The target was a bacterial thiol-disulfide isomerase or thioredoxin.

Target sequence: MTIRSLAASASTIALCLIGAPGAGIAGETARNLAAPLAVAEAQRTAPNFAGISNWFNSAPLNIANLRGKVVLVDFWTYGCVNCVNTLPHVTQLYAKYRDRGLVVVGIHTPEFPFERSASNVQAALKRHGISYPVAQDNDSQTWNAYRNQYWPAQYIIDQSGKIVFQHDGEGQYEEMDRTIARLLNASS

Starting minibinder sequence: MEKEVILEVLHYGILSRLVITKDGKKFLEQERASPDEPYVVIMDADDEQFEEILEDYKKLKEQ

In silico complex, binder last:
């Protein structure tokens, strides 16, 4: 079956190039050398939410106005079972941390034309009990600005607006929880 | 509940099914990782929505 949706080709493969960090090996003490820790791949400034067709559960949000907050961004589409499986975990993180400085933003980027309908997205929010802000990214502009490649995918953005965590697919919810807690404890 | 599968599509390794029940309810559902688990209902659909979803999935199969 050929893929033909909006844009997102799932290169399942995307295997993680990320995994290649240079776990800076200081294999030798002497070498630590003035070698700086050049592990900055997760440190870029988070893009804004570009080109949003509609906002649900919130007035429009802007990343610059969220400085001082920890932001969890979840890319999803309601026609994807892997995304649906993730929603309870994201909702749980929201409930746990919303009063402590976490903002959750769901970015709904459609894969199929039927997923572009605002009323269909609203119905999905009700079905899954989603009360956090959701942005409707019908033209994939926020998806492309984040260089995202998968449904689902999560990004955690620290209080200074830097992306410090990224995950593709289901899973890693405990690591998300630990990251959020660490960021919130460090600033409070 | 007795249901009729109108279209079944494999996409990214996941089976999606467009379904009409005996009492006329229409929905899109997708398989879970385990074959023993029930399918997940992704969306209940009225007649117009069901036709839109059906058309989108048919285009996918034509590729």
């Amino acid at each position: 079956m050929t893929i033909r949706s909006l844009a997102a080709s799932a290169s399942t493969i995307a295997l993680c190039l990320i995994g290649a960090p240079g776990a800076g090996i200081a294999g030798e003490t002497a070498r630590n050398l003035a070698a700086p820790l050049a592990v900055a791949e997760a440190q870029r400034t988070a893009p804004n939410f570009a080109g949003i067709s509609n906002w649900f559960n919130s007035a429009p949000l802007n990343i610059a106005n969220l400085r001082g907050k920890v932001v969890l961004v979840d890319f999803w589409t309601y026609g994807c079972v892997n995304c649906v499986n993730t929603l309870p975990h994201v909702t749980q993180l929201y409930a746990k941390y919303r009063d402590r400085g976490l903002v959750v933003v769901g970015i709904h980027t459609p894969e199929f034309p039927f997923e572009r309908s605002a009323s269909n997205v609203q119905a999905a929010l009700k079905r899954h009990g989603i009360s956090y802000p959701v942005a409707q990214d019908n033209d994939s502009q926020t998806w492309n600005a984040y260089r995202n490649q998968y449904w689902p995918a999560q990004y955690i953005i620290d209080q200074s607006g830097k992306i410090v965590f990224q995950h593709d697919g289901e899973g890693q919810y405990e690591e998300m929880d630990r990251t959020i807690a660490r960021l919130l404890n460090a600033s409070s | 509940m007795e249901k009729e599968v109108i279209l079944e599509v494999l996409h990214y390794g996941i089976l999606s099914r467009l379904v009409i029940t005996k009492d006329g309810k229409k929905f899109l559902e997708q398989e879970r990782a385990s074959p023993d688990e029930p399918y997940v209902v992704i969306m209940d659909a009225d007649d117009e929505q069901f036709e839109e979803i059906l058309e989108d999935y048919k285009k996918l199969k034509e590729q």

All structures and effects described here came from a structure prediction model, not from measurement, and real binding may differ.

## Step 1: Gln30

Mutating binder glutamine 30 to tyrosine decreased predicted affinity. From strand 3, Gln30 had hydrogen-bonded to the backbone of target Gly79 and Val81 and rested against Val81. The mutant could not be placed reliably, perhaps because a rigid ring could not reproduce the amide's bonds. The starting design was kept.

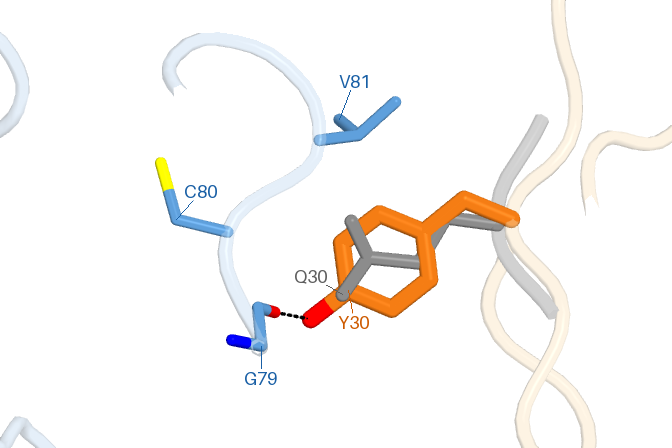
Glutamine 30 (old side chain, gray) to tyrosine (new side chain, orange), with target Gly79, Cys80 and Val81 in blue. Throughout, dashed lines are the polar contacts of just the one model drawn; the discussion ignores those that don't recur across predictions.

## Step 2: Ile53 and Lys59

Isoleucine 53 to asparagine and lysine 59 to arginine, both in the binder's helix, together decreased predicted affinity and were dropped. Ile53 had touched target Phe114, while Lys59 had no stable partner. The new binding mode was uncertain. A polar amide probably suited the aromatic ring poorly, but neither mutation was tested alone.

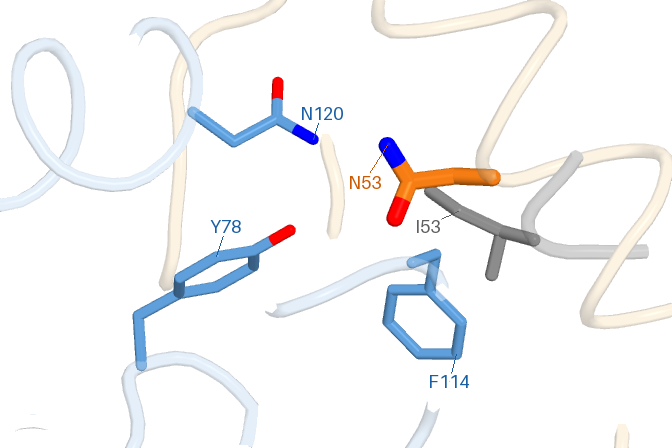
Isoleucine 53 to asparagine, with target Tyr78, Phe114 and Asn120.

## Step 3: Asp44

With aspartate 44 to serine, predicted affinity stayed about the same. This strand 4 position lost its salt bridge to target Arg127 and gained nothing in return, suggesting that the charge pair contributed little. Asp44 stayed.

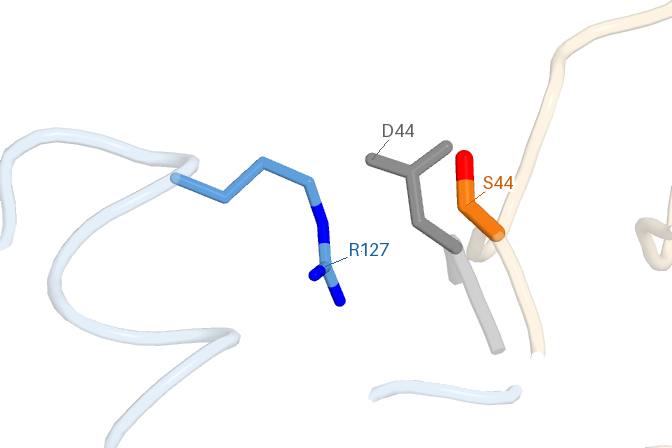
Aspartate 44 to serine, with target Arg127.

## Step 4: Leu28

Leucine 28 to tryptophan brought a decrease in predicted affinity and was set aside. Leu28, on strand 3, had lain against target Phe114, and the mutant had no dependable placement. Tryptophan is also hydrophobic, so its bulk was the likelier problem.

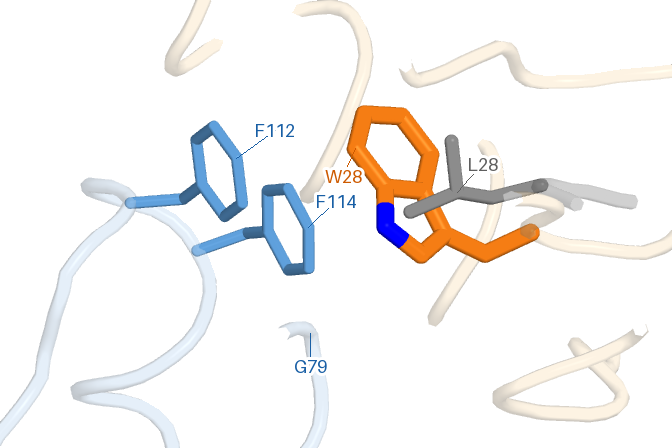
Leucine 28 to tryptophan, with target Gly79, Phe112 and Phe114.

## Step 5: Leu60

When the helix was changed by leucine 60 to lysine, predicted affinity decreased. Leu60 had made a nonpolar contact with target Phe112, and the model could not settle on a complex for the mutant. A charged side chain plausibly covered that ring less well. Leucine was retained.

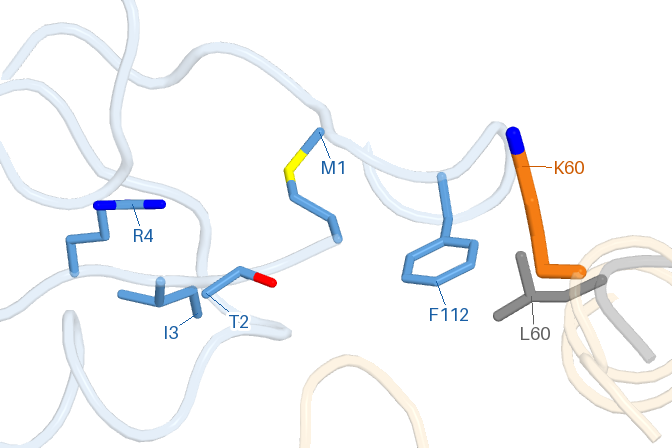
Leucine 60 to lysine, with target Phe112 and Met1 through Arg4.

## Step 6: Pro35

Proline 35 to lysine, in a binder loop, increased predicted affinity and gave the best design so far. Neither residue held a steady contact with the target, but the binder shifted its position. Removing proline may have freed the loop backbone, though the contacts did not explain the gain.

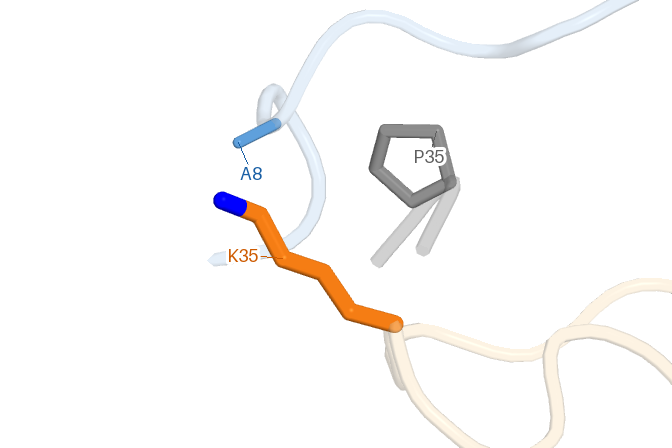
Proline 35 to lysine, with the old binder laid onto the new pose and target Ala8 drawn.

## Step 7: His11

After histidine 11 to glutamate, predicted affinity decreased sharply. His11, on strand 1, had hydrogen-bonded to target Glu111 and leaned on Phe112. The mutant gave no trustworthy complex, probably because it removed the ring and brought a negative charge toward another carboxylate. It was discarded.

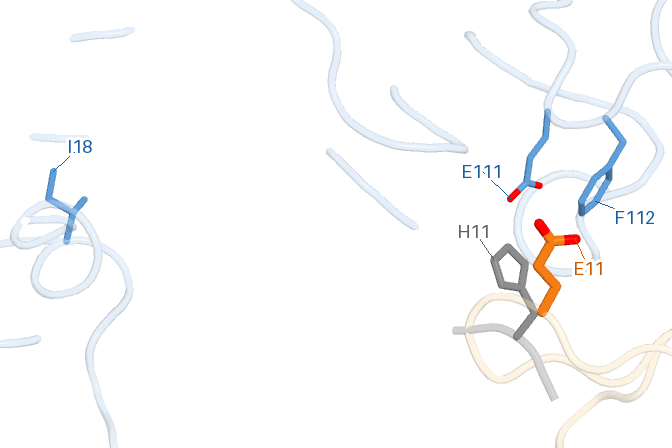
Histidine 11 to glutamate, with target Ile18, Glu111 and Phe112.

## Step 8: Tyr12 and Tyr57

Tyrosine 12 to valine, combined with tyrosine 57 to valine, caused a large decrease in predicted affinity. Loop residue Tyr12 had touched target Ile18, and helix residue Tyr57 had met both Phe112 and Phe114. The mutant's placement was unclear. Valine may have been too short to reach these partners, but the loss could not be assigned to either position. Neither mutation was kept.

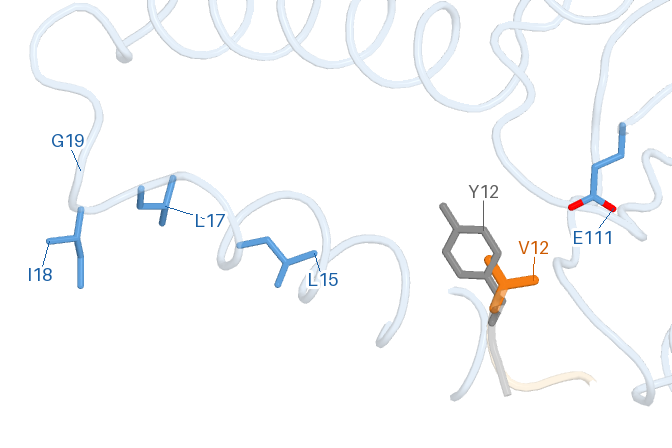
Tyrosine 12 to valine, with target Leu15, Leu17, Ile18, Gly19 and Glu111.

## Step 9: Leu7

Leucine 7 to tyrosine left predicted affinity essentially unchanged. Neither side chain engaged the target from this strand 1 position. Elsewhere, binder Arg32 gained a hydrogen bond to target Asn85, with no evident benefit, and the best design so far stood.

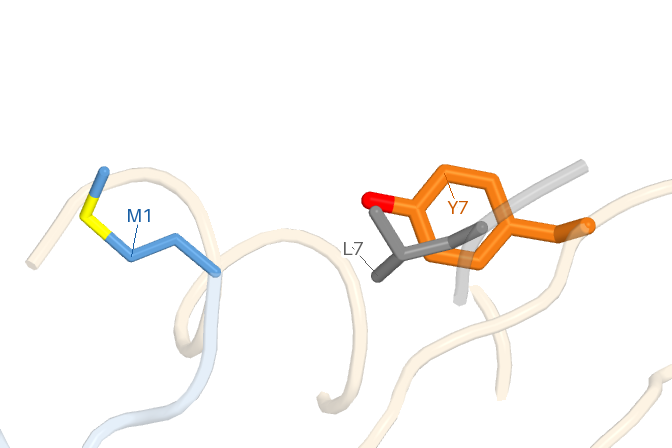
Leucine 7 to tyrosine, with target Met1.

## Step 10: Tyr12

With tyrosine 12 to lysine, predicted affinity increased. The loop traded a nonpolar contact with target Ile18 for a salt bridge to Glu111, already the partner of binder His11. A positive charge appeared to suit this acidic spot, and Lys12 was carried forward with Lys35.

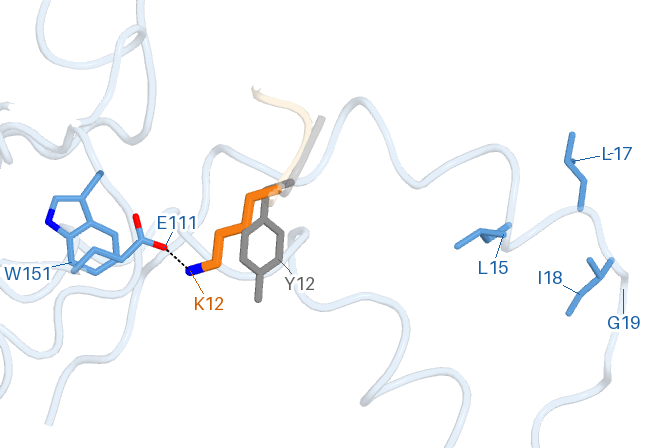
Tyrosine 12 to lysine, with target residues including Ile18, Glu111 and Trp151.

## Step 11: Met43 and Asp56

Methionine 43 to glutamine and aspartate 56 to tryptophan together decreased predicted affinity greatly and were rejected. Met43, on strand 4, had sat against target Tyr78 and Phe114. Asp56, in the helix, had lain along target Phe112, Pro113 and Phe114 while hydrogen-bonding to the Phe114 backbone. No reliable complex emerged. Added polarity at 43, or crowding and a lost hydrogen bond at 56, could have been responsible.

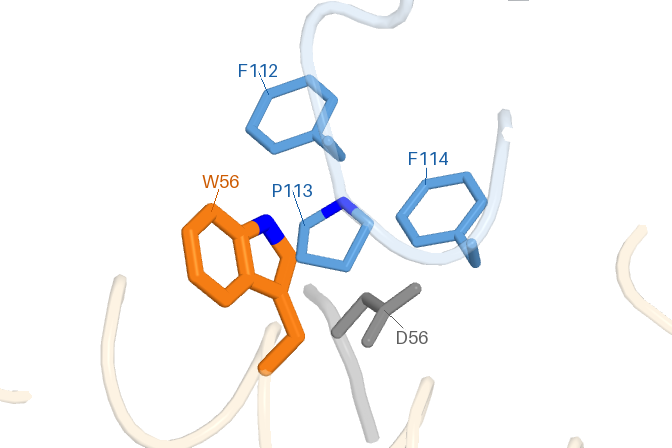
Aspartate 56 to tryptophan, with target Phe112, Pro113 and Phe114.

## Step 12: Asp56

The single mutation aspartate 56 to valine produced a steep decrease in predicted affinity. Valine still touched target Phe112 and Phe114, but the Pro113 contact and the backbone hydrogen bond were gone, and binder Tyr57 lost contact with Phe112. Even in this aromatic patch, the position seemed to need a hydrogen bond acceptor, perhaps to align the helix. Asp56 remained.

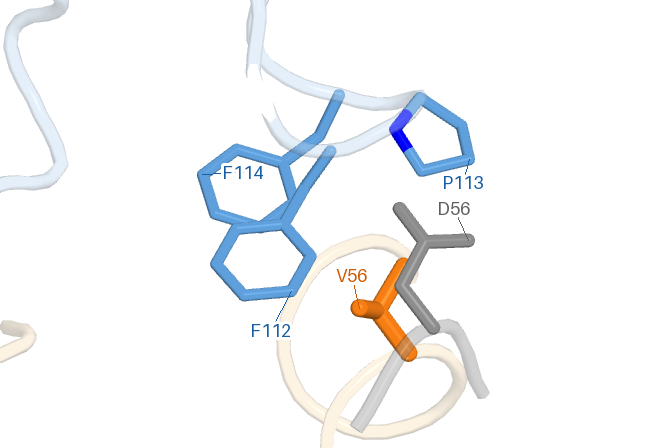
Aspartate 56 to valine, with target Phe112, Pro113 and Phe114.

## Step 13: Ile14 and Gln30

When isoleucine 14 to methionine was paired with glutamine 30 to phenylalanine, predicted affinity decreased markedly. Ile14, on strand 2, and Gln30 had both contacted target Val81, and the mutant could not be docked with confidence. Phenylalanine had no way to make glutamine's hydrogen bonds to the target backbone, although methionine may have contributed too. Both mutations were dropped.

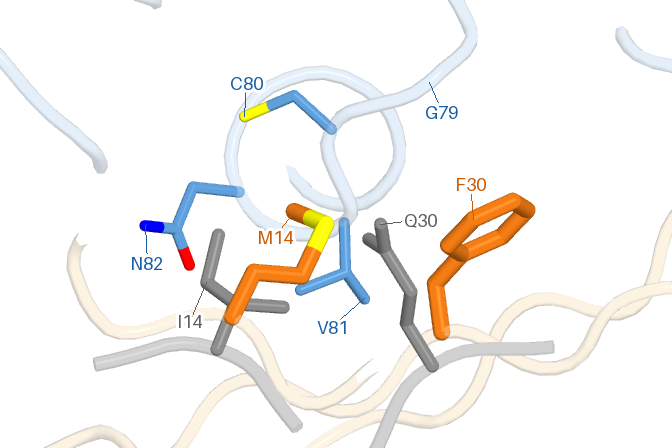
Glutamine 30 to phenylalanine and isoleucine 14 to methionine, laid onto the earlier design's pose, with target Gly79 through Asn82.

## Step 14: Gln30

Glutamine 30 to glycine decreased predicted affinity by a wide margin and was not kept. It removed the side chain that had reached target Gly79 and Val81, leaving the binding mode unresolved. Glycine may also have loosened the strand, but the loss with tyrosine as well pointed to a need for the amide's hydrogen bonds.

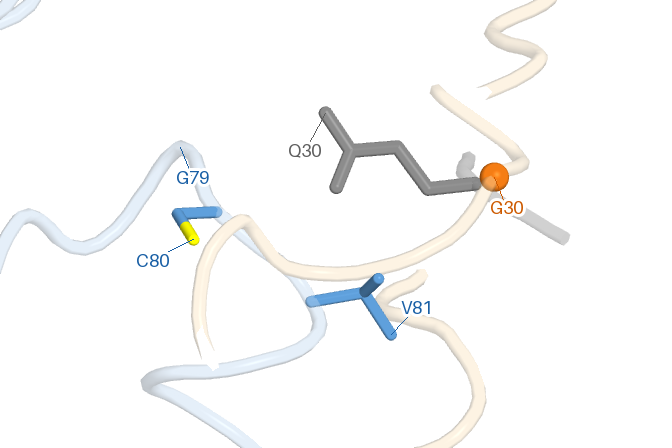
Glutamine 30 to glycine, laid onto the earlier design's pose, with target Gly79, Cys80 and Val81.

## Step 15: Ile14

Following isoleucine 14 to serine, predicted affinity decreased. Isoleucine had fitted against target Val81, whereas the small, polar serine only grazed it. Binder His11 gained closer contact with target Glu111, apparently too little to offset the lost hydrophobic cover. Ile14 was retained.

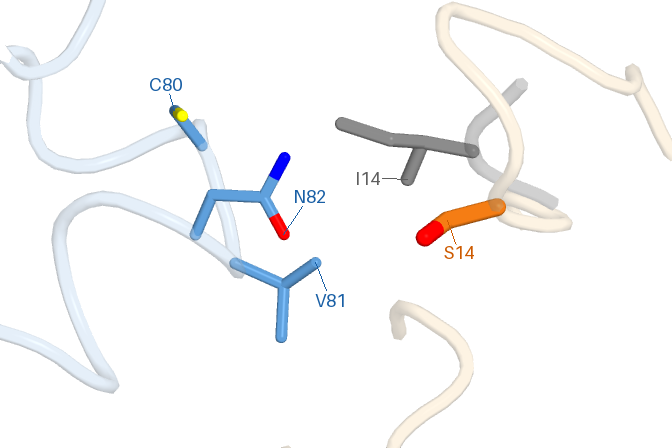
Isoleucine 14 to serine, with target Cys80, Val81 and Asn82.

## Step 16: Asp44

Aspartate 44 to glutamate increased predicted affinity, and Glu44 joined the best design so far. The longer side chain kept the charge but lost the salt bridge to target Arg127 and found no steady partner. Elsewhere, binder Arg32 formed a salt bridge with target Glu170, and binder Met43 lost contact with Phe114. The benefit may therefore have been indirect, through the new charge pair.

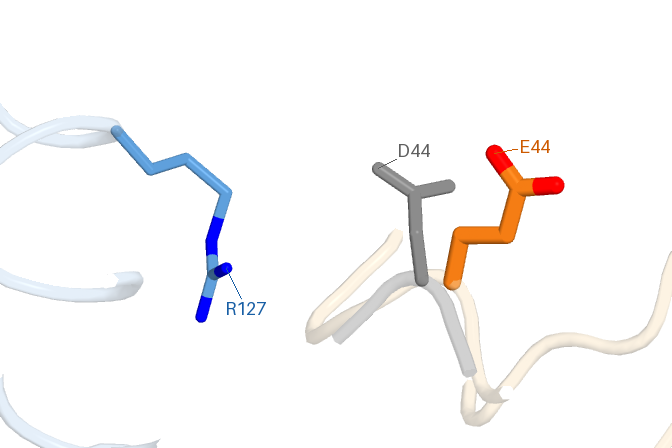
Aspartate 44 to glutamate, with target Arg127.

## Step 17: Ser34

Serine 34 to aspartate made no appreciable difference to predicted affinity. This loop position had no lasting target contact before or after, so the added charge presumably had little to act on. Ser34 stayed.

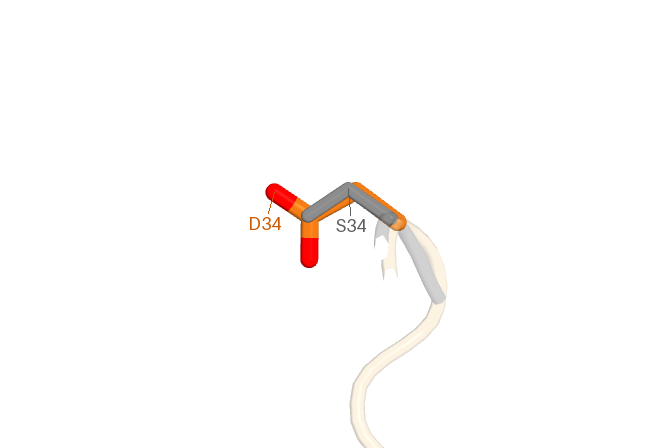
Serine 34 to aspartate, with no target residue close enough to be drawn.

## Step 18: Leu7 and Gln49

With leucine 7 to tyrosine and glutamine 49 to leucine together, predicted affinity increased, and both were kept. In the helix, position 49 exchanged a hydrogen bond to target Asn120 for a hydrophobic contact with Phe114, while binder Leu28 lost its contact with that ring. Position 7 still had no stable partner. Tyr7 alone had been neutral in step 9, making Leu49 the likelier cause, though that test used an earlier design.

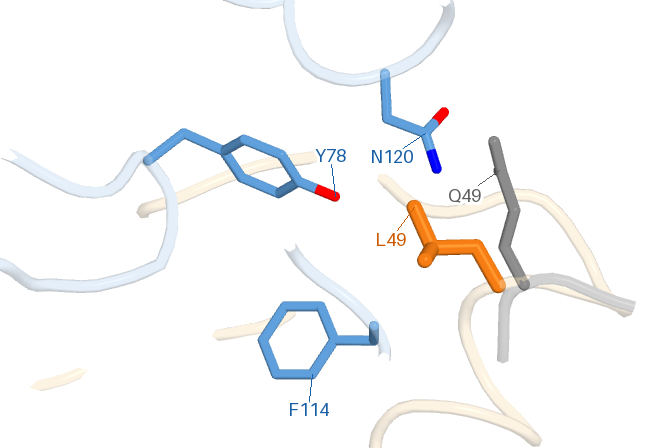
Glutamine 49 to leucine, with target Tyr78, Phe114 and Asn120.

## The best design and what the predictions favored

The best design overall came from step 18 and differed from the start by Tyr7, Lys12, Lys35, Glu44 and Leu49. Its predicted affinity had increased greatly, and its interface was modelled with confidence.

Final sequence: MEKEVIYEVLHKGILSRLVITKDGKKFLEQERASKDEPYVVIMEADDELFEEILEDYKKLKEQ

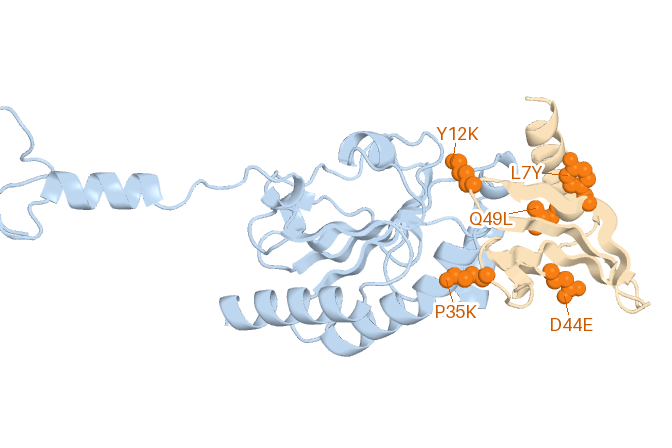
The whole final complex, with the target pale blue, the binder pale orange and the side chains that differ from the start as orange spheres.

The predictions favored hydrophobic cover for target Phe112 and Phe114, supplied by Leu49, Ile53, Tyr57 and Leu60 on the binder's helix, with Asp56 among them to accept a hydrogen bond from the target backbone. The same pattern appeared around target Gly79 and Val81, where binder Gln30 bonded to the backbone amid nonpolar Ile14, Val40 and Ile42, although the last two were never varied. Nearby, binder Met43 covered target Tyr78.

At the target's acidic residues, the predictions favored hydrogen bond donors and positive charge: binder His11 and Lys12 for Glu111, and probably Arg32 for Glu170. Lys35 and Glu44 helped without steady contacts of their own, while the links to target Arg127 and Asn120 appeared dispensable.

The changes to avoid, by these predictions, were replacing the backbone-bonding Gln30 or Asp56, placing an acid at binder position 11, putting polar or charged side chains at hydrophobic positions such as 14 and 60, and introducing a bulky ring at position 28.